# Antibody Fv variants against an Acinetobacter antibiotic biosynthesis monooxygenase

Target monooxygenase: MLTVIAEIICHSEQDFKAVLDSFNNIREQVLQEPGCHLYDVHIDHPAVESALQTKVPFSIMMYEKWESMQHLETHMHSVNMQQHAQATEGAVAHVQIRILEAQ

Starting Fv: VH: QVQLQQSGPRLVRPSQTLSLTCAISGDSASNTINQDSWIRQSPSRGLEWLGRTFLAEKPLNYYAVSVKSRITVNPDTSRNQFTLQLNSVTPEDTALYYCAREEYNEDRGTLRYYWGQGTLVTVSS VL: QSALTQPASVSGSPGQSITISCTGTSSDVGVFLFLSWYQQHPDKAPKVLLYDLSKRPSGVSSRFSGSKSGNTASLTISGLQAEDQADYHCSSVTVWMPLVFGGGTKLTVL

Structure prediction before any mutation:
């Protein structure tokens, strides 16, 4: 079981809304892909005011669980991810992906 | 085994539309996800990806920014081929054009790549 | 979008190992999950040597290996042979950025 954390940072508020909408639009379909156990879309909490929080403008945090690297690789080749790519063309400024093992 | 065979004109006049066809033949494996692309190569720009089509129930297309306003890639599943249309060509579109197929096997998790032999297209008066 | 930078040329002698680099910008770090290497002999279409950074398609020699460190991917050719003299291109794709090719590297076998 792999935990995947992906940070996606967009160029603008308009781009952020487009990428967020695209992730939300494909989420239920991605959950039906082989080996997908979790596919959750997060943004900075809008109401939290705390010194503990670092906020990143126009950022989306993906929290995913995949059964294996092959399942994750198949997902990256999937129709769902091609739909995402088409819907979000040019919107993403930065991506950082961490593939993690639970301890 | 899959083979890609290209056809289309070798000379196109400025302002016209460049149309190329890539015919796909040979034995196709089942349970594959296919992406079909057009790539061109010139001495000044090297290899340049132009666009792709991903064929599922509906085609999903993605185009390079540099040509997005002028390009169309069309799958034709009934004839097992896909086409490139590039509108309003200039001499800067002179290049060796390749078609390519990326075939992902869902059962094995492996990729296979097939390239056409290339078509040299000259854009001049 | 970002360019991939390759050295214009590298050279080696038969039997040596050589490495060809492909460097992205800092904005490309973490997005090169599908980095590929292509070999191109004169007047021929490119041939895929490696995909997904280090995976070899069927029929590609184990003398070709790939790795990544930071923003730099590396193609290593061990046991260099005369037929390895060719142009080598890296490319990358992510779901969020279009396919990009490096400028290419000419390998000369001396």

The site covered a mostly helical stretch of the target from Q70 to T88, the loop from E89 to V92, and strand residues including I8 and V95. It mixed polar side chains, such as T74, H77 and Q82, with hydrophobic ones, such as M76 and V92. Residues are numbered sequentially along each chain, not by an antibody convention.

All structures and outcomes were computed predictions, and none was measured. Each variant was built on the running best, initially the starting Fv, and compared with it.

## 1. Light-chain V95→Y

Light-chain V95, in CDR-L3, rested against target M81 and A85. With V95→Y, the Fv was predicted to bind about as before, and the mutation was not kept. The tyrosine lay against target I8 and V95 instead, apparently exchanging one hydrophobic contact for another of similar worth.

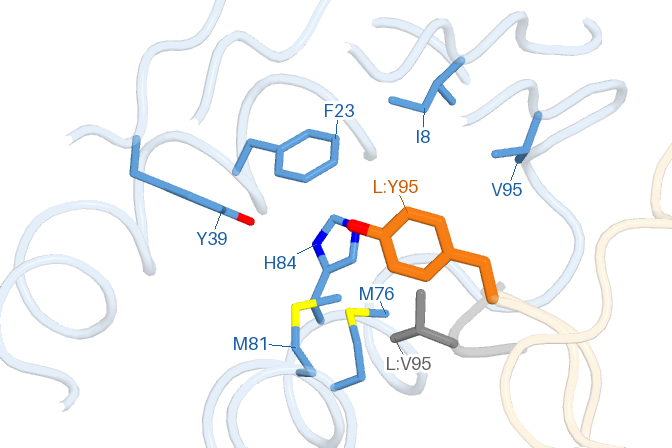
Light-chain V95→Y, with the old side chain gray, the new one orange, and target residues including I8, M81 and V95 blue. Each close-up shows one of several predicted models, with close polar atoms joined by dashes; the text follows the consensus of the predictions, so the two can differ.

## 2. Light-chain L33→V

In CDR-L1, light-chain L33 only grazed target M76 and I97. Set against the running best, the L33→V variant was indistinguishable in modelled binding. The shorter valine made no lasting contact, suggesting that the leucine's marginal contacts contributed little in this design.

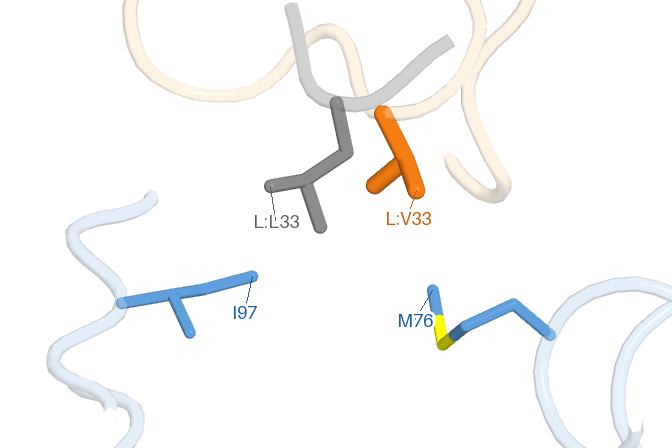
Light-chain L33→V beside target M76 and I97.

## 3. Light-chain W96→Y

Light-chain W96, in CDR-L3, sat among target F23, H84, V92 and V95 and hydrogen-bonded to H84. When the Fv carried W96→Y, its predicted affinity rose, and this variant became the running best. Tyrosine kept the hydrogen bond and most of the packing, giving up target F23 for I8 and T88. The smaller ring may have fitted this largely hydrophobic patch more comfortably while still offering the histidine a polar partner.

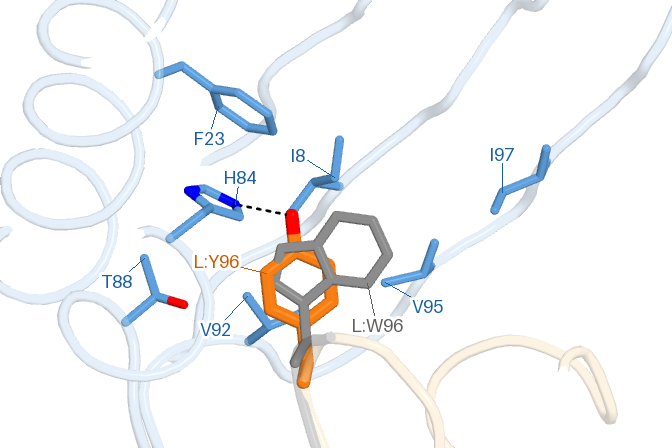
Light-chain W96→Y among target I8, F23, H84, T88, V92 and V95.

## 4. Light-chain V95→Y

With tyrosine now beside it, light-chain V95 touched only target M81. Against the running best, V95→Y was predicted to lose on binding and was discarded. The new ring found no stable partner on the target. Since the same mutation had been neutral beside tryptophan, the two tyrosines may have competed for the surface around target I8 and V95 in this background.

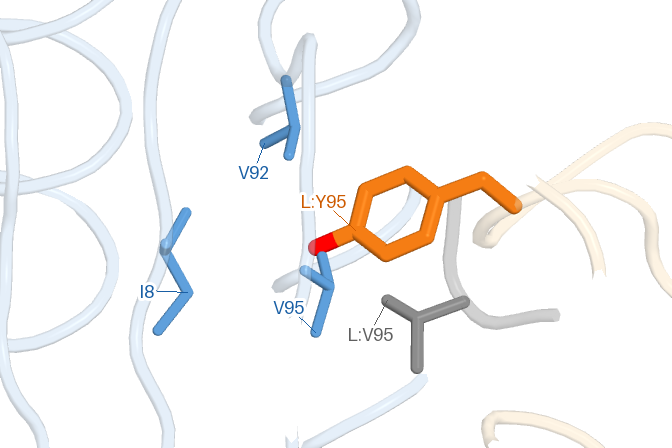
Light-chain V95→Y near target I8, V92 and V95, with the old binder superposed on the new pose.

## 5. Heavy-chain R108→T

Heavy-chain R108, in CDR-H3, brushed target Q70. Bearing R108→T, the Fv was expected to bind as readily as before, so arginine stayed. Threonine made the same faint contact, implying that neither length nor positive charge mattered much at this edge.

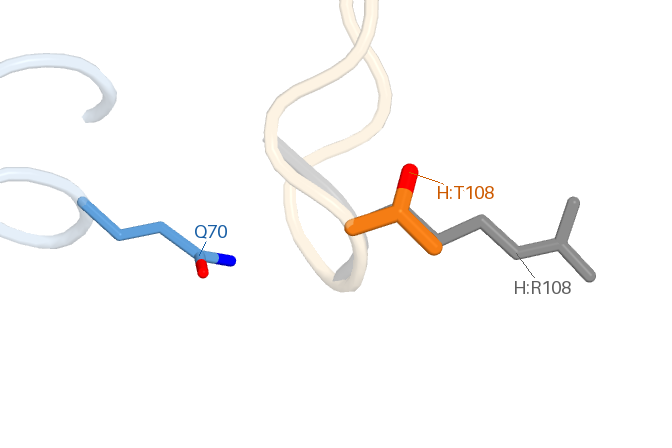
Heavy-chain R108→T beside target Q70.

## 6. Light-chain G30→W

Light-chain G30, in CDR-L1, lay just within reach of target V95. The G30→W variant matched the running best in computed binding and was set aside. Tryptophan formed no persistent contact, so its bulk probably went unused. Elsewhere, light-chain V95 gained packing against target A85, while light-chain Y96 lost target I8.

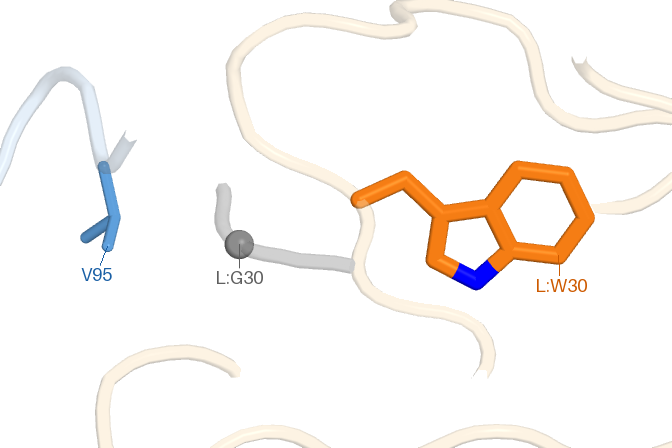
Light-chain G30→W near target V95.

## 7. Light-chain P98→K

Light-chain P98, in CDR-L3, had no regular contact with the target. With P98→K, predicted affinity rose, and the mutation was carried forward. Lysine formed a salt bridge with target E89, a plausible source of the gain, although removing proline may also have relaxed the loop.

The wider interface shifted too. Heavy-chain L60 reached target Q86, and heavy-chain Y62 left target E89 and hydrogen-bonded to the side chain and backbone of Q82. Light-chain V95 and Y96 lost their contacts with target M81 and I8, respectively.

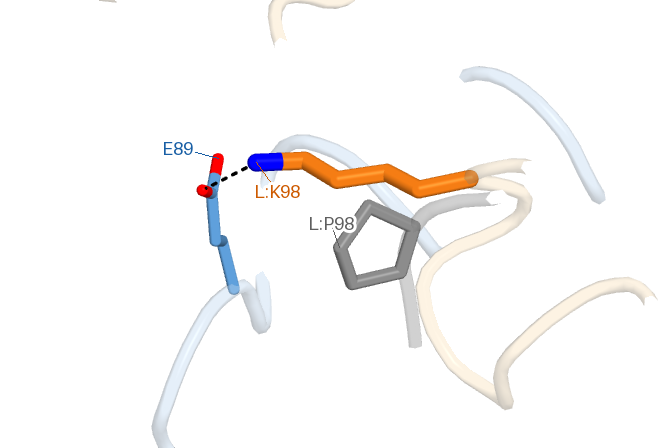
Light-chain P98→K beside target E89.

## 8. Heavy-chain Y104→H

Heavy-chain Y104, in CDR-H3, lay across target E73, T74 and H77, hydrogen-bonding to both the side chain and backbone of T74. Against the running best, Y104→H lost on predicted binding and was dropped. Histidine retained part of this arrangement but lacked the E73 contact and the backbone bond, and heavy-chain R52 lost its bond to target Q82. Tyrosine's longer reach probably suited this helix better.

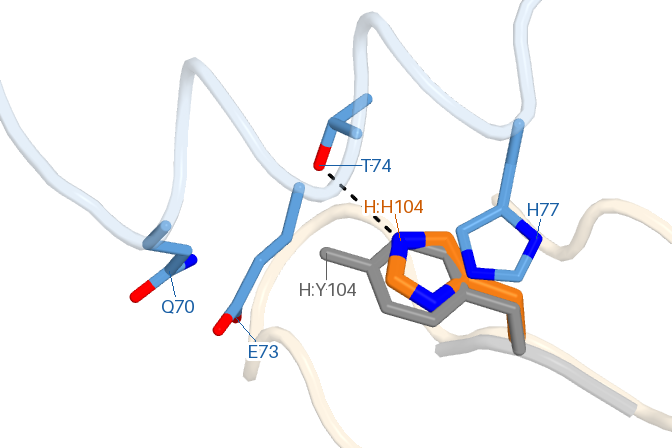
Heavy-chain Y104→H with target Q70, E73, T74 and H77.

## 9. Light-chain F34→T

Light-chain F34, in CDR-L1, leaned on target M76 and H77. With F34→T, the modelled Fv bound much as before, and phenylalanine was retained. Threonine reached neither residue, while light-chain K98 added packing against target E89. Either the ring contributed little or that addition offset its loss.

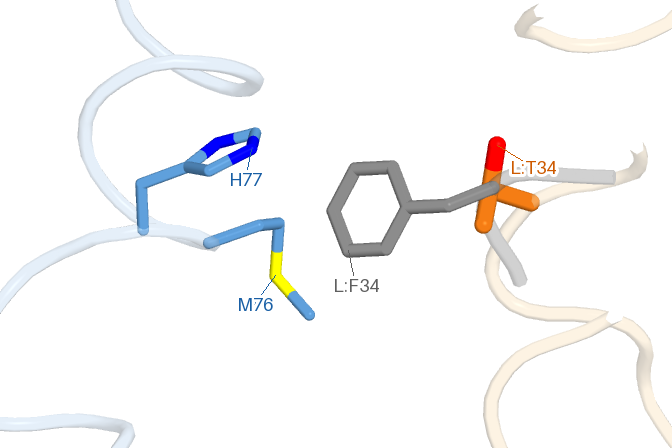
Light-chain F34→T near target M76 and H77.

## 10. Light-chain F34→Y

F34→Y added a hydroxyl to the same light-chain ring that met target M76 and H77. Predicted binding could not be told apart from that of the running best, which stood. Tyrosine preserved both contacts, and its hydroxyl seemed to find no useful partner.

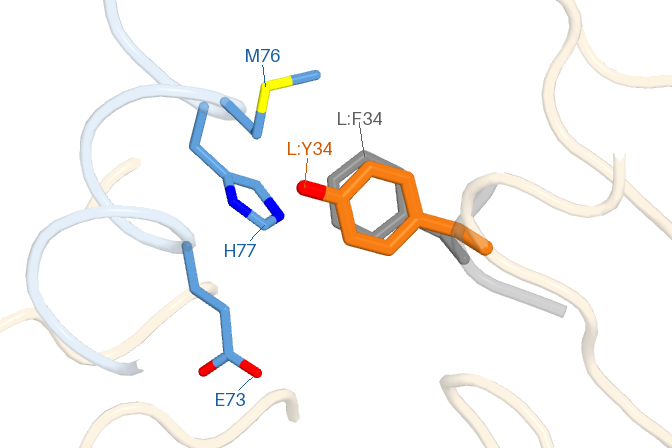
Light-chain F34→Y with target E73, M76 and H77.

## 11. Heavy-chain E106→L

Heavy-chain E106, in CDR-H3, touched target T74 and hydrogen-bonded through its own backbone to target Q70. Under E106→L, computed affinity held steady, and glutamate stayed. Leucine reproduced both interactions, consistent with a position that relied on its backbone and general bulk more than on charge.

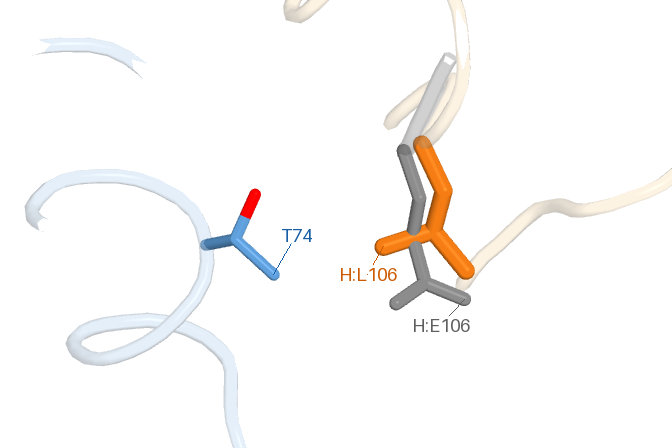
Heavy-chain E106→L beside target T74.

## 12. Heavy-chain L60→T

Heavy-chain L60, in CDR-H2, spanned target Q82 and Q86, one helical turn apart. L60→T was predicted to bind less well than the running best and was rejected. Threonine touched only Q86, probably because it was too short to cover both glutamines.

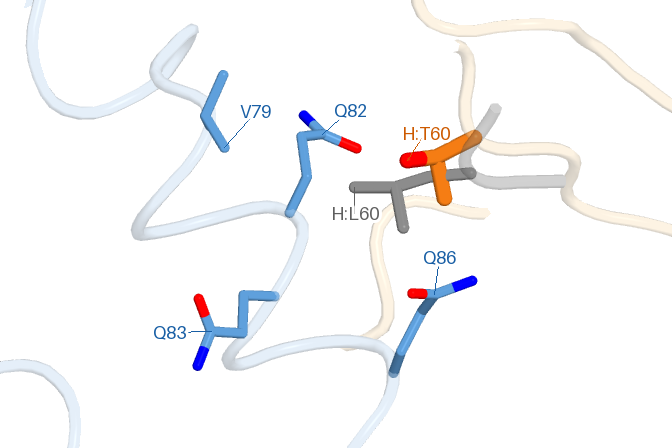
Heavy-chain L60→T with target V79, Q82, Q83 and Q86.

## 13. Light-chain S27→L

Light-chain S27, in CDR-L1, hydrogen-bonded to the backbone of target A93. Carrying S27→L, the Fv was expected to bind about equally well, and serine remained. Leucine lost the bond and made no replacement contact. Such a peripheral bond may have been worth little in competition with water.

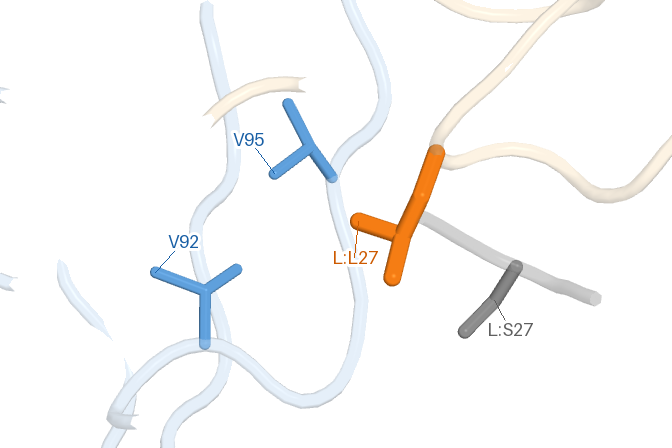
Light-chain S27→L near target V92 and V95, with the old binder superposed on the new pose.

## 14. Heavy-chain Q35→L

Heavy-chain Q35, in CDR-H1, made only glancing contact with target H77 and Q82. Compared with the running best, the Q35→L variant was inferior in predicted binding and was not kept. Leucine touched the same residues just as lightly. New contacts appeared elsewhere: heavy-chain E102 hydrogen-bonded to target H77, and light-chain M97 and K98 packed against target Q82 and E89, respectively. These contacts did not explain the decline.

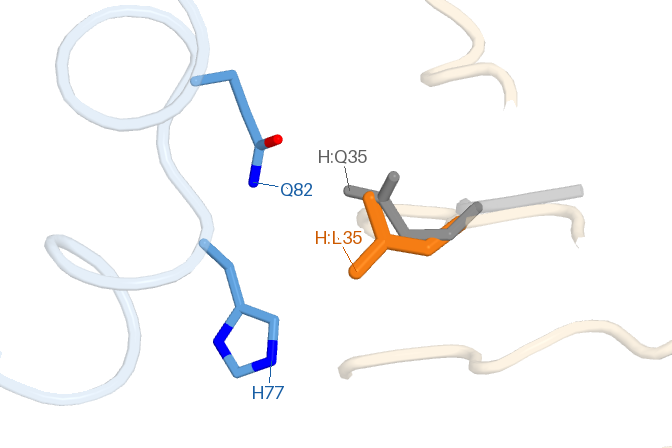
Heavy-chain Q35→L near target H77 and Q82.

## 15. Heavy-chain A56→G

Heavy-chain A56, in CDR-H2, skimmed target V79. With A56→G, modelled affinity stayed level, leaving the running best unchanged. Glycine lost that contact, heavy-chain R52 lost its hydrogen bond to target Q82, and heavy-chain K68 lost its salt bridge to target E89. None of these appeared essential here.

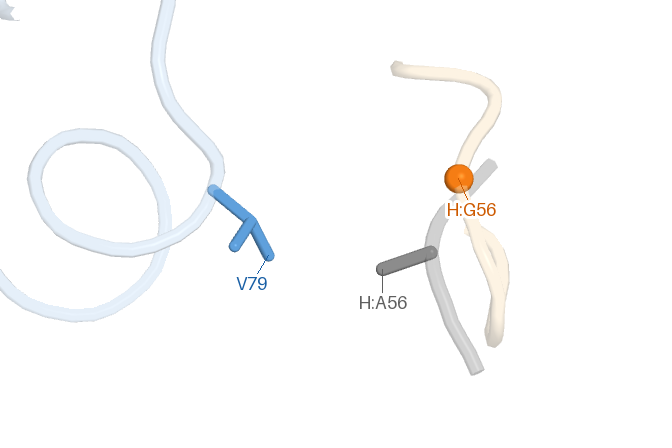
Heavy-chain A56→G beside target V79.

## 16. Light-chain V95→Y

In the running best, which carried light-chain W96→Y/P98→K, light-chain V95 lay against target V92 and V95. Here V95→Y won on predicted binding and became the new running best. Tyrosine kept both contacts, added target I8 and H84, and hydrogen-bonded to H84.

The mutation had been neutral in the starting Fv and unfavorable with W96→Y alone. P98→K had therefore probably repositioned CDR-L3 so that both tyrosines could be accommodated.

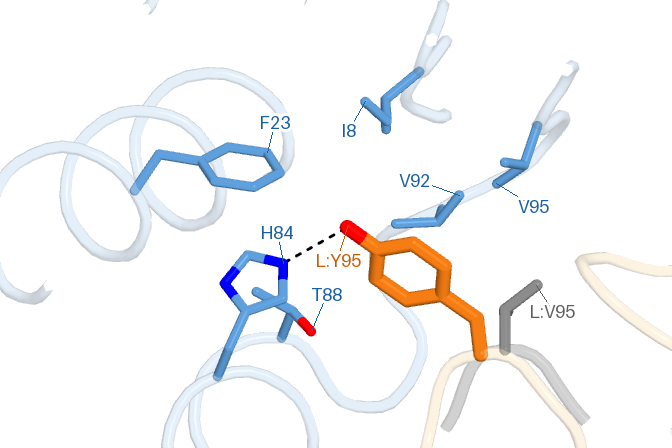
Light-chain V95→Y among target I8, F23, H84, T88, V92 and V95.

## 17. Light-chain L33→D

Light-chain L33 now packed against target M76. With L33→D, the Fv was predicted to bind less readily, and leucine was retained. Aspartate made no stable contact, and light-chain F32 took up packing against M76. Valine had also lacked contact, without penalty in an earlier background, so the cost may have come from placing a charge beside a hydrophobic surface.

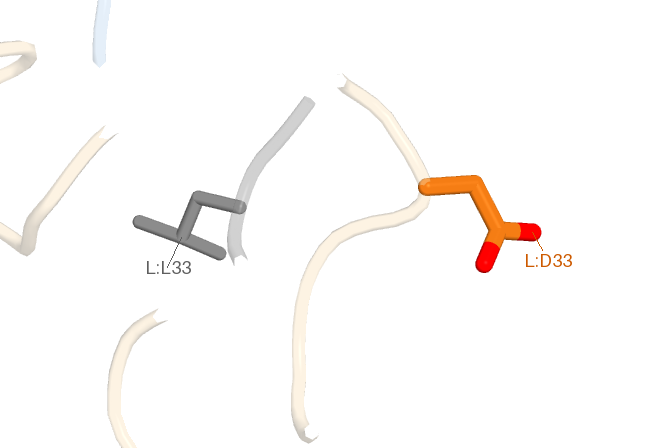
Light-chain L33→D, with the old binder superposed on the new pose and no target residue near enough to draw.

## 18. Heavy-chain L111→Q

Heavy-chain L111, in CDR-H3, rested on target H77. The L111→Q variant was comparable to the running best in computed binding and was not adopted. Glutamine replaced the packing with a hydrogen bond to H77, while heavy-chain R52 lost its bond to target Q82. The histidine seemed to accept either a polar or a nonpolar neighbor.

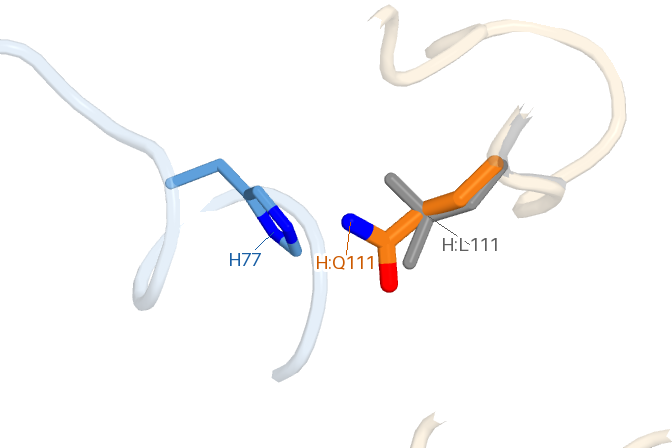
Heavy-chain L111→Q beside target H77.

## The final design and the preferences of the site

The best design overall carried light-chain V95→Y/W96→Y/P98→K. Its predicted binding was far better than that of the starting Fv, and its interface was modelled with confidence.

Final Fv: VH: QVQLQQSGPRLVRPSQTLSLTCAISGDSASNTINQDSWIRQSPSRGLEWLGRTFLAEKPLNYYAVSVKSRITVNPDTSRNQFTLQLNSVTPEDTALYYCAREEYNEDRGTLRYYWGQGTLVTVSS VL: QSALTQPASVSGSPGQSITISCTGTSSDVGVFLFLSWYQQHPDKAPKVLLYDLSKRPSGVSSRFSGSKSGNTASLTISGLQAEDQADYHCSSVTYYMKLVFGGGTKLTVL

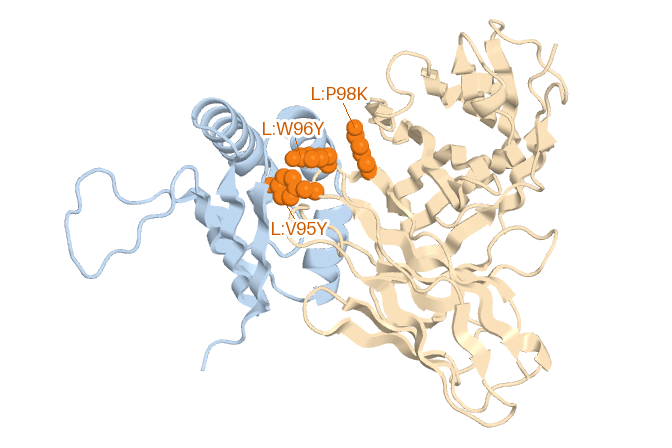
The final complex, with the target pale blue, the binder pale orange, and side chains differing from the start as orange spheres.

The predictions favored two tyrosines and a lysine in CDR-L3. Light-chain Y95 covered target I8, V92 and V95 and hydrogen-bonded to H84. Light-chain Y96 ended up along target T88 to V92, bonding to the backbone of G90, A91 and V92, while light-chain K98 paired with target E89. These positions were interdependent, as tyrosine at 95 helped only once the other two were present.

Along the helical stretch, the predictions preferred side chains with enough reach: tyrosine over histidine at heavy-chain 104, against target T74, and leucine over threonine at heavy-chain 60, across target Q82 and Q86. Light-chain 27, 30 and 34 and heavy-chain 56, 106, 108 and 111 tolerated the substitutions tried without benefiting from them. The predictions argued against shortening heavy-chain Y104 or L60, replacing the polar heavy-chain Q35 with leucine, or placing an acidic residue at light-chain 33 near target M76.